Side-chain choices in a minibinder for a DeoR family regulator

The target was a DeoR family transcriptional regulator from Gammaproteobacteria, and the binder was an 86-residue minibinder.

Target sequence: MLPLERQEKILGIIKDKGVVSVGELVDALGVSHMTIRRDIQRLEQLNALASVSGGVALPQRTRLLNEPSHRDKTLMFPQEKEAIGLAAMSHIPQNSTIYLDAGTTTLALARKLVDRKDLLIVTNDFAIANLMIEQGQGELIHTGGRLCRENQSTVGHLTAVMLENLFIDVAFISASSWNLRGLSTPNEDKAIVKQSVARVSEKCILLSDSSKYGKMANFLVLPLSELDLIISDVGLSGAVAQLADLKVAVELAP

Starting binder sequence: STVTVDDLTVTVKAIDGKAVVEANYDGQISTIVYAFDKDEKRQTRKKKFTFKDGDDVVLFELIVTVDVDDDGNATATVVAKKVPPN

The site centred on the target's last strand, Ala249 to Leu252, and the helices nearby. In the starting design, Thr31 and Val33 of binder strand 4 paired with that strand through backbone hydrogen bonds. Binder strand 5 lay against the target helix carrying Leu86, Ser90 and His91, while strand 3 reached the helix carrying Ala241, Ala244 and Asp245.

All structures and binding outcomes here were computed, and none came from an experiment. Each trial was compared with the parent, meaning the best design up to that point.

1. Y34F removed the hydroxyl from Tyr34, a strand 4 residue that rested against target Ala249. The variant ranked far worse and could not be placed on the target with confidence. The Ala249 contact did not explain this, since phenylalanine keeps the ring. The hydroxyl may have supported the binder's own structure or suited a partly exposed position.

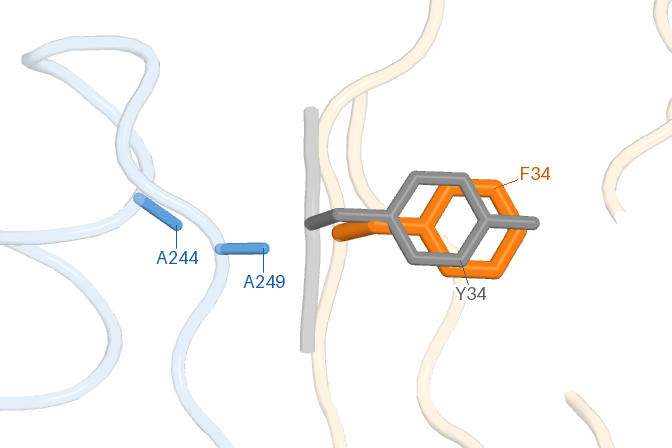
Y34F beside target Ala244 and Ala249, with the old side chain in gray, the new one in orange and target residues in blue. Only one of the repeated predictions is pictured each time, with dashes for its possible hydrogen bonds; the description keeps to bonds found in a majority of the models.

2. K47W replaced a strand 5 lysine that hydrogen-bonded to target His91 and formed a salt bridge with Glu251. This design was predicted to bind far better and became the parent. The tryptophan lay against target Leu229 and Ala249. Binder Thr31 and Phe51 gained contacts with target Leu252 and Pro254, respectively, while binder Ser30 lost its hydrogen bond to the Leu252 backbone. Covering nonpolar surface with a broad indole ring probably outweighed the lost polar interactions, which must compete with water.

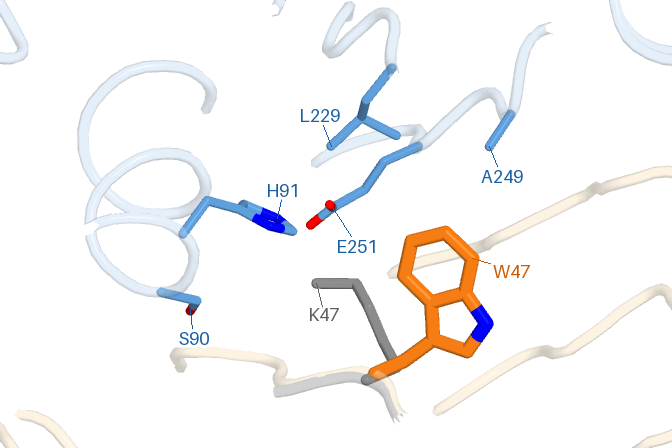
K47W among target Ser90, His91, Leu229, Ala249 and Glu251.

3. I32Y put an aromatic ring on strand 4, where isoleucine had packed against target Val250 and Glu251. It ranked worse than the parent. The tyrosine only grazed target Leu229 and Ala249 to Glu251, and binder Trp47 traded its contact with Ala249 for one with Glu251. The ring may have been too bulky to settle beside the tryptophan.

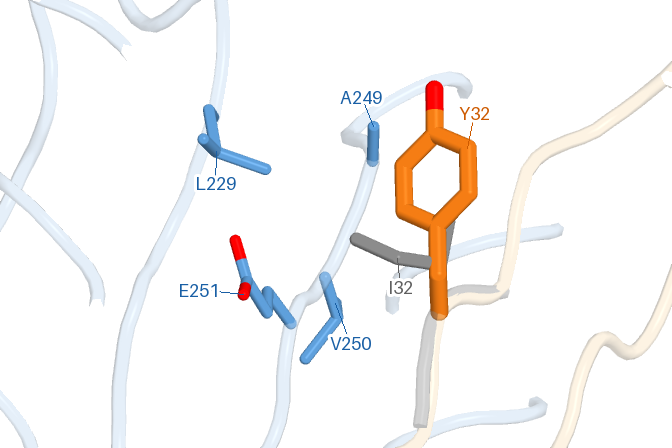
I32Y with target Leu229, Ala249, Val250 and Glu251.

4. F49H changed the strand 5 phenylalanine that leaned on target Glu251. Predicted binding was worse. Histidine kept that contact, but binder Phe51 lost touch with target Pro254. A smaller, more polar ring perhaps supported the surrounding packing less well, even with an acidic neighbour as a potential partner.

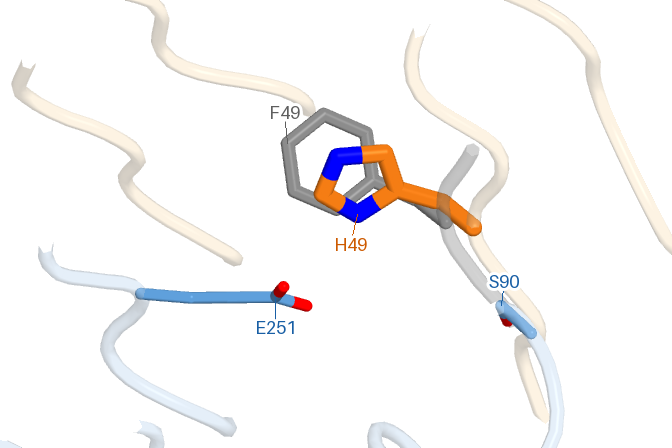
F49H near target Ser90 and Glu251.

5. I29V/A35L/N86T altered strand 4 and the binder's last residue. Ile29 had brushed target Leu252 to Pro254, and Ala35 had brushed Ala244 and Lys247. Binder Asn86 had hydrogen-bonded to the backbone of target Ile92 and touched Arg116. The combination ranked far worse, with no reliable binding arrangement. Crowding at position 35 or loss of the asparagine's hydrogen bond could have contributed, but neither was tested alone.

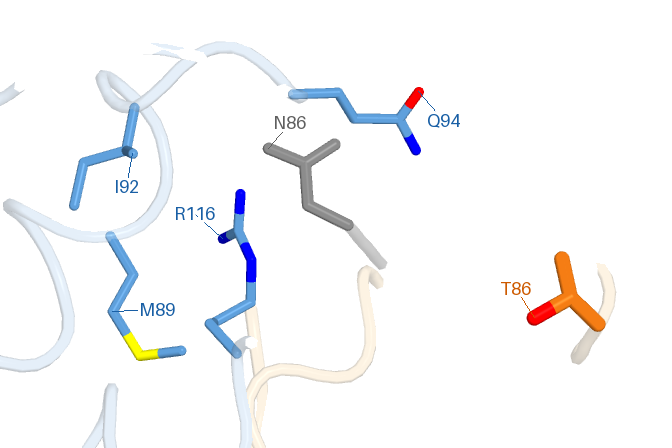
N86T with target Met89, Ile92, Gln94 and Arg116.

6. Q28N/I32V/F51M shortened two strand 4 side chains and removed a ring from strand 5. Gln28 and Phe51 had both touched target Pro254, and Ile32 had met target Val250 and Glu251. The variant was predicted to bind far worse. Asn28 still reached Pro254, but Met51 scarcely did, and Val32 retained only Glu251. Thinner nonpolar packing was a plausible cause, although binder Asn86 also lost its hydrogen bond to the target.

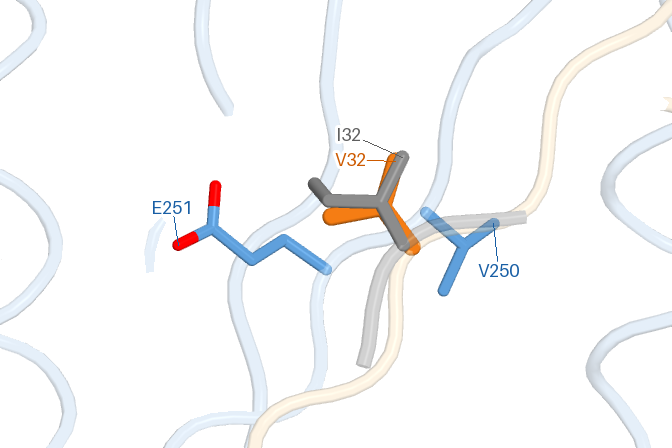
I32V against target Val250 and Glu251.

7. E22D/A35S/F51L spanned strands 3, 4 and 5. Glu22 had no lasting contact with the target, Ala35 lightly touched target Ala244 and Lys247, and Phe51 rested on target Pro254. The result ranked far worse and gave no dependable model of the complex. As in trial 6, losing the Phe51 ring may have mattered, but the accompanying substitutions left this uncertain.

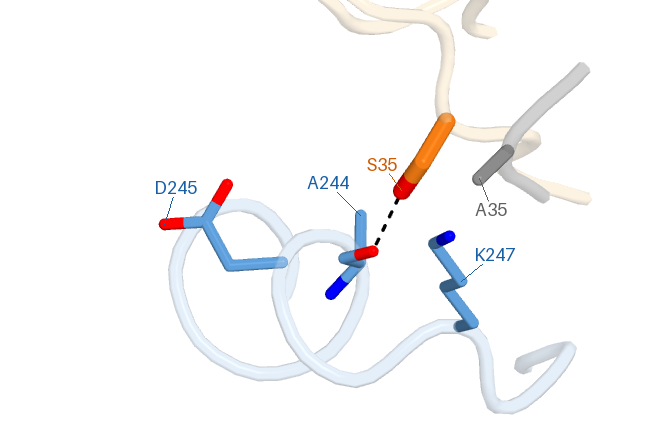
A35S near target Ala244, Asp245 and Lys247.

8. I32H placed a polar ring where isoleucine met target Val250 and Glu251. Binding was predicted to be far worse. Like tyrosine, histidine made only glancing contacts with target Leu229 and Ala249 to Glu251, and binder Trp47 again lost Ala249. This suggested that shape and nonpolar character mattered here as well as size.

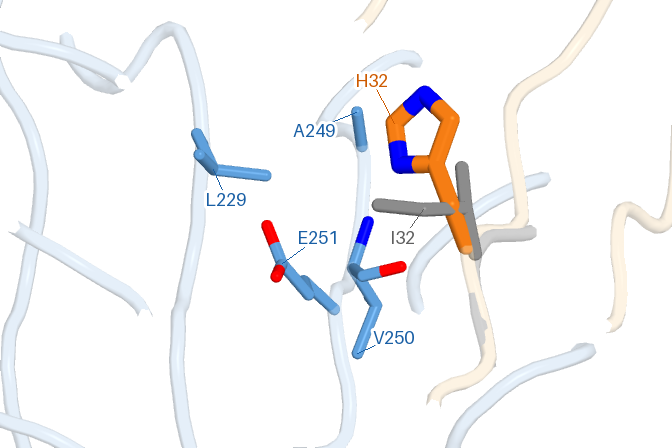
I32H with target Leu229, Ala249, Val250 and Glu251.

9. I29L/Y34T/F49R changed Ile29, which skimmed the target's C-terminal residues, along with Tyr34 and Phe49, which lay on target Ala249 and Glu251. It ranked far worse, and its position on the target was uncertain. Arginine can pair with glutamate, but no such benefit was evident. Removing both aromatic side chains may have undermined packing across strands 4 and 5.

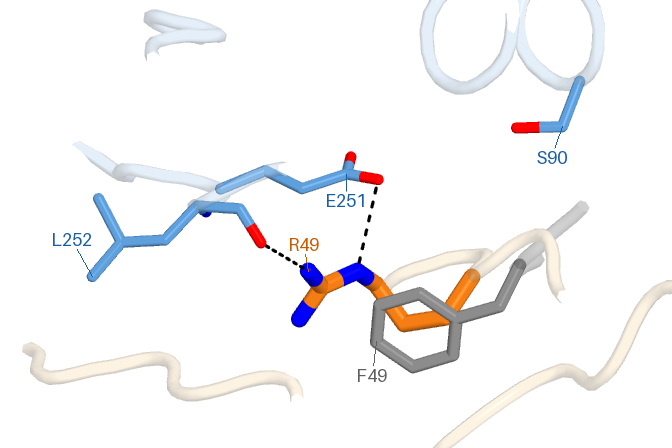
F49R beside target Ser90, Glu251 and Leu252.

10. I32Y/A35E/F49H joined the substitutions of trials 3 and 4, both at residues touching target Glu251, to a replacement of Ala35, which sat loosely by target Ala244 and Lys247. The design was predicted to bind far worse, and no convincing complex emerged. The two earlier penalties probably accumulated, while the glutamate's own effect could not be separated.

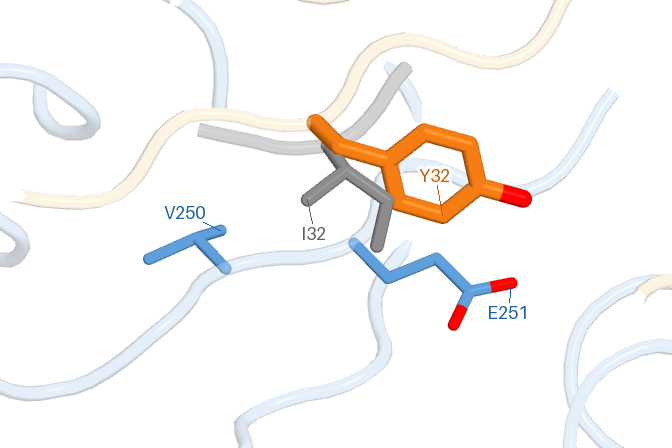
I32Y next to target Val250 and Glu251.

11. E22S/F49W/F51V changed Glu22, which lacked a regular target partner, and the phenylalanines resting on target Glu251 and Pro254. This set ranked far worse. Trp49 only skimmed target Ser90 and Glu251, and neither Ser22 nor Val51 held a contact. Weaker packing along strand 5 was a likely contributor, as a larger ring did not bring a closer fit.

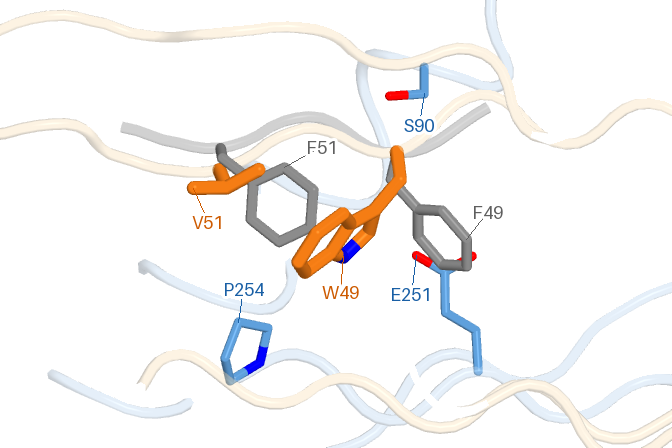
F49W/F51V with target Ser90, Glu251 and Pro254.

12. K13N replaced a strand 2 lysine that made no consistent contact with the target. Predicted binding was far worse. Asn13 made none either, yet the interface shifted: binder Gln28, Thr31 and Trp47 lost their packing against target Pro254, Leu252 and Leu229, respectively, though new hydrogen bonds appeared. Asparagine is a relatively poor strand former, so the effect may have travelled through the binder's fold.

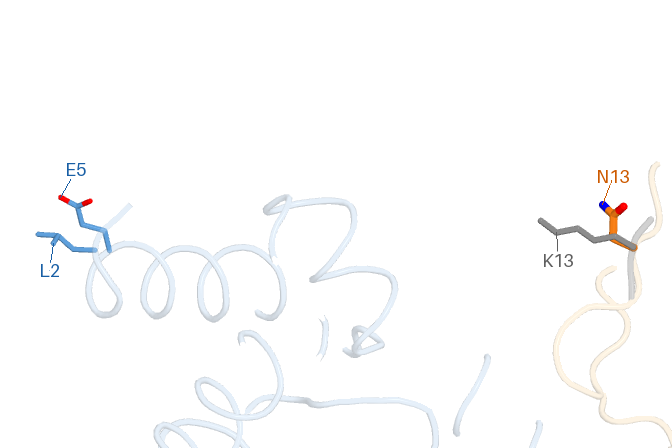
K13N with target Leu2 and Glu5.

13. I32L moved the branch point of the side chain lying against target Val250 and Glu251. It ranked better and was carried forward with K47W. Leu32 itself only brushed target Ala249 to Glu251, but binder Trp47 gave up Ala249 and gained both packing and a hydrogen bond with Glu251. Leucine may have let the indole settle while preserving nonpolar bulk beside it. That hydrogen bond had also appeared in trial 6, so it was no guarantee of improvement.

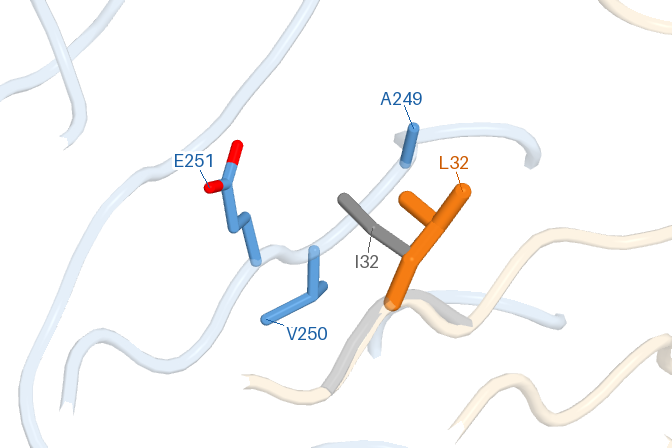
I32L beside target Ala249, Val250 and Glu251.

14. W47A removed the indole that now touched target His91, Leu229 and Glu251 and hydrogen-bonded to the last of these. The variant was predicted to bind worse. Alanine made no lasting contact, and binder Thr50 lost a hydrogen bond to target Ser90. Binder Leu32 drew closer to Glu251, but apparently could not make up for the surface the tryptophan had covered.

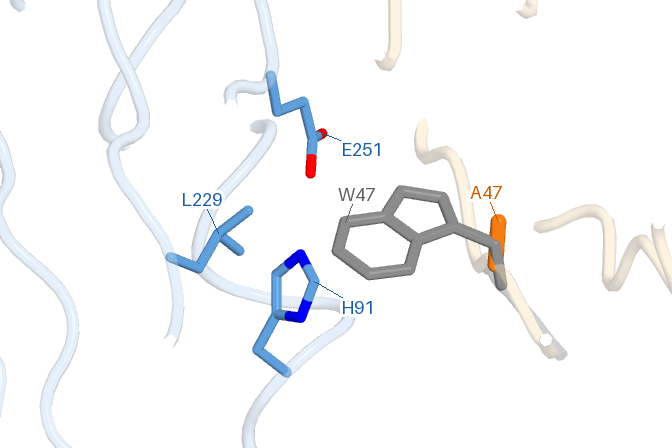
W47A among target His91, Leu229 and Glu251.

15. L32W introduced the largest ring system where leucine lightly touched target Ala249 to Glu251. It ranked far worse, leaving the binding mode unresolved. A second indole probably could not fit beside binder Trp47, in keeping with the poor showing of tyrosine and histidine at this position.

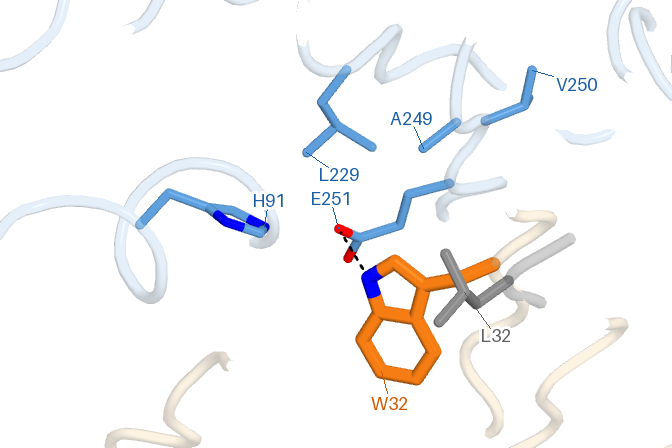
L32W with target His91, Leu229, Ala249, Val250 and Glu251.

16. S30V replaced a small, polar strand 4 residue that touched target Pro254. The design was predicted to bind far worse and had no trustworthy placement. Valine generally suits strands, but its branched side chain may have crowded the target's C-terminal end. The contacts alone did not establish a cause.

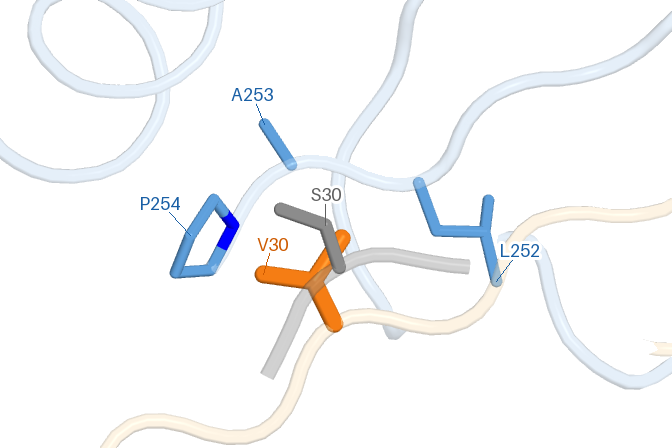
S30V near target Leu252, Ala253 and Pro254.

17. K18L/L59M/V79T changed strands 3, 6 and 7. Lys18 had lain against target Ala241 and Ala244 and formed a salt bridge with Asp245, whereas Leu59 and Val79 had no stable target contacts in this parent. The combination ranked better and was kept. Leu18 retained both alanine contacts without the salt bridge, Met59 reached target Met89, and Thr79 stayed off the interface. Leucine plausibly suited the alanine patch, and the longer, flexible methionine added nonpolar contact, but no single substitution could be credited.

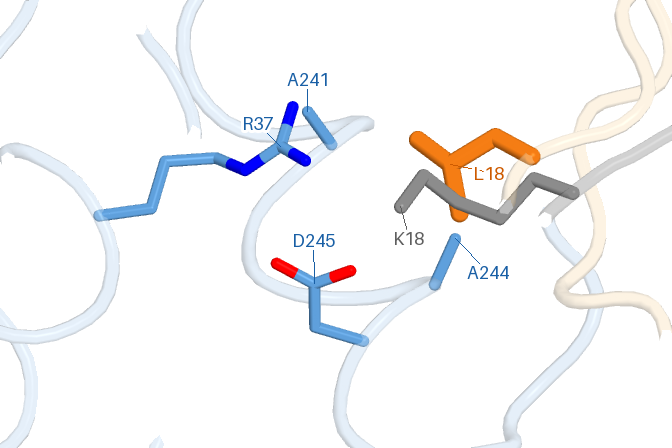
K18L with target Arg37, Ala241, Ala244 and Asp245.

The best design overall came from trial 17 and carried K18L/I32L/K47W/L59M/V79T. It ranked far better than the start, and its interface was predicted with confidence.

Final binder sequence: STVTVDDLTVTVKAIDGLAVVEANYDGQISTLVYAFDKDEKRQTRKWKFTFKDGDDVVMFELIVTVDVDDDGNATATVTAKKVPPN

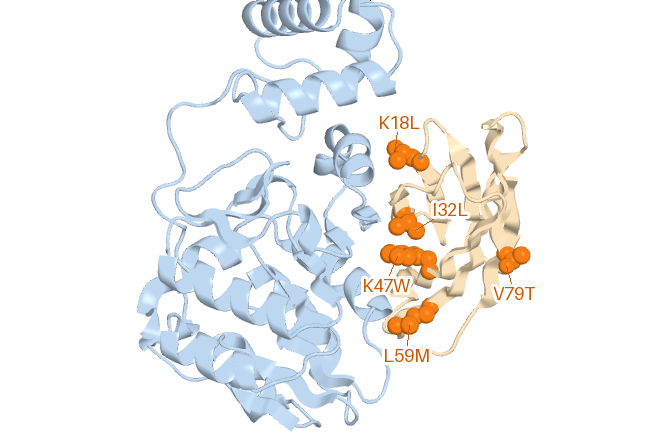
The final complex, with the target in pale blue, the binder in pale orange and side chains that differ from the start as orange spheres.

The predictions favored a binder that paired with the target's last strand and covered the nonpolar surface around it. Binder Thr31 and Val33 supplied backbone hydrogen bonds to target Leu252 and Val250. The clearest side-chain preferences were tryptophan at binder position 47, against target His91, Leu229 and Glu251, and a medium aliphatic residue at 32, with leucine ahead of isoleucine. Tyrosine at 34, phenylalanine at 49 and a small serine at 30 each outranked the single replacement tried.

Along the target's helices, binder Lys48 and Thr50 hydrogen-bonded to Ser90, while Thr50 and Lys52 covered target Leu86, though these binder positions were never varied. Leucine at 18 and methionine at 59 were favored as part of a set with Thr79. The predictions argued against rings at 32, lysine or alanine at 47, valine at 30, phenylalanine at 34 and histidine at 49. Replacing Phe51 was also disfavored, though only in combinations, and K13N suggested caution even at strand positions without steady contact with the target.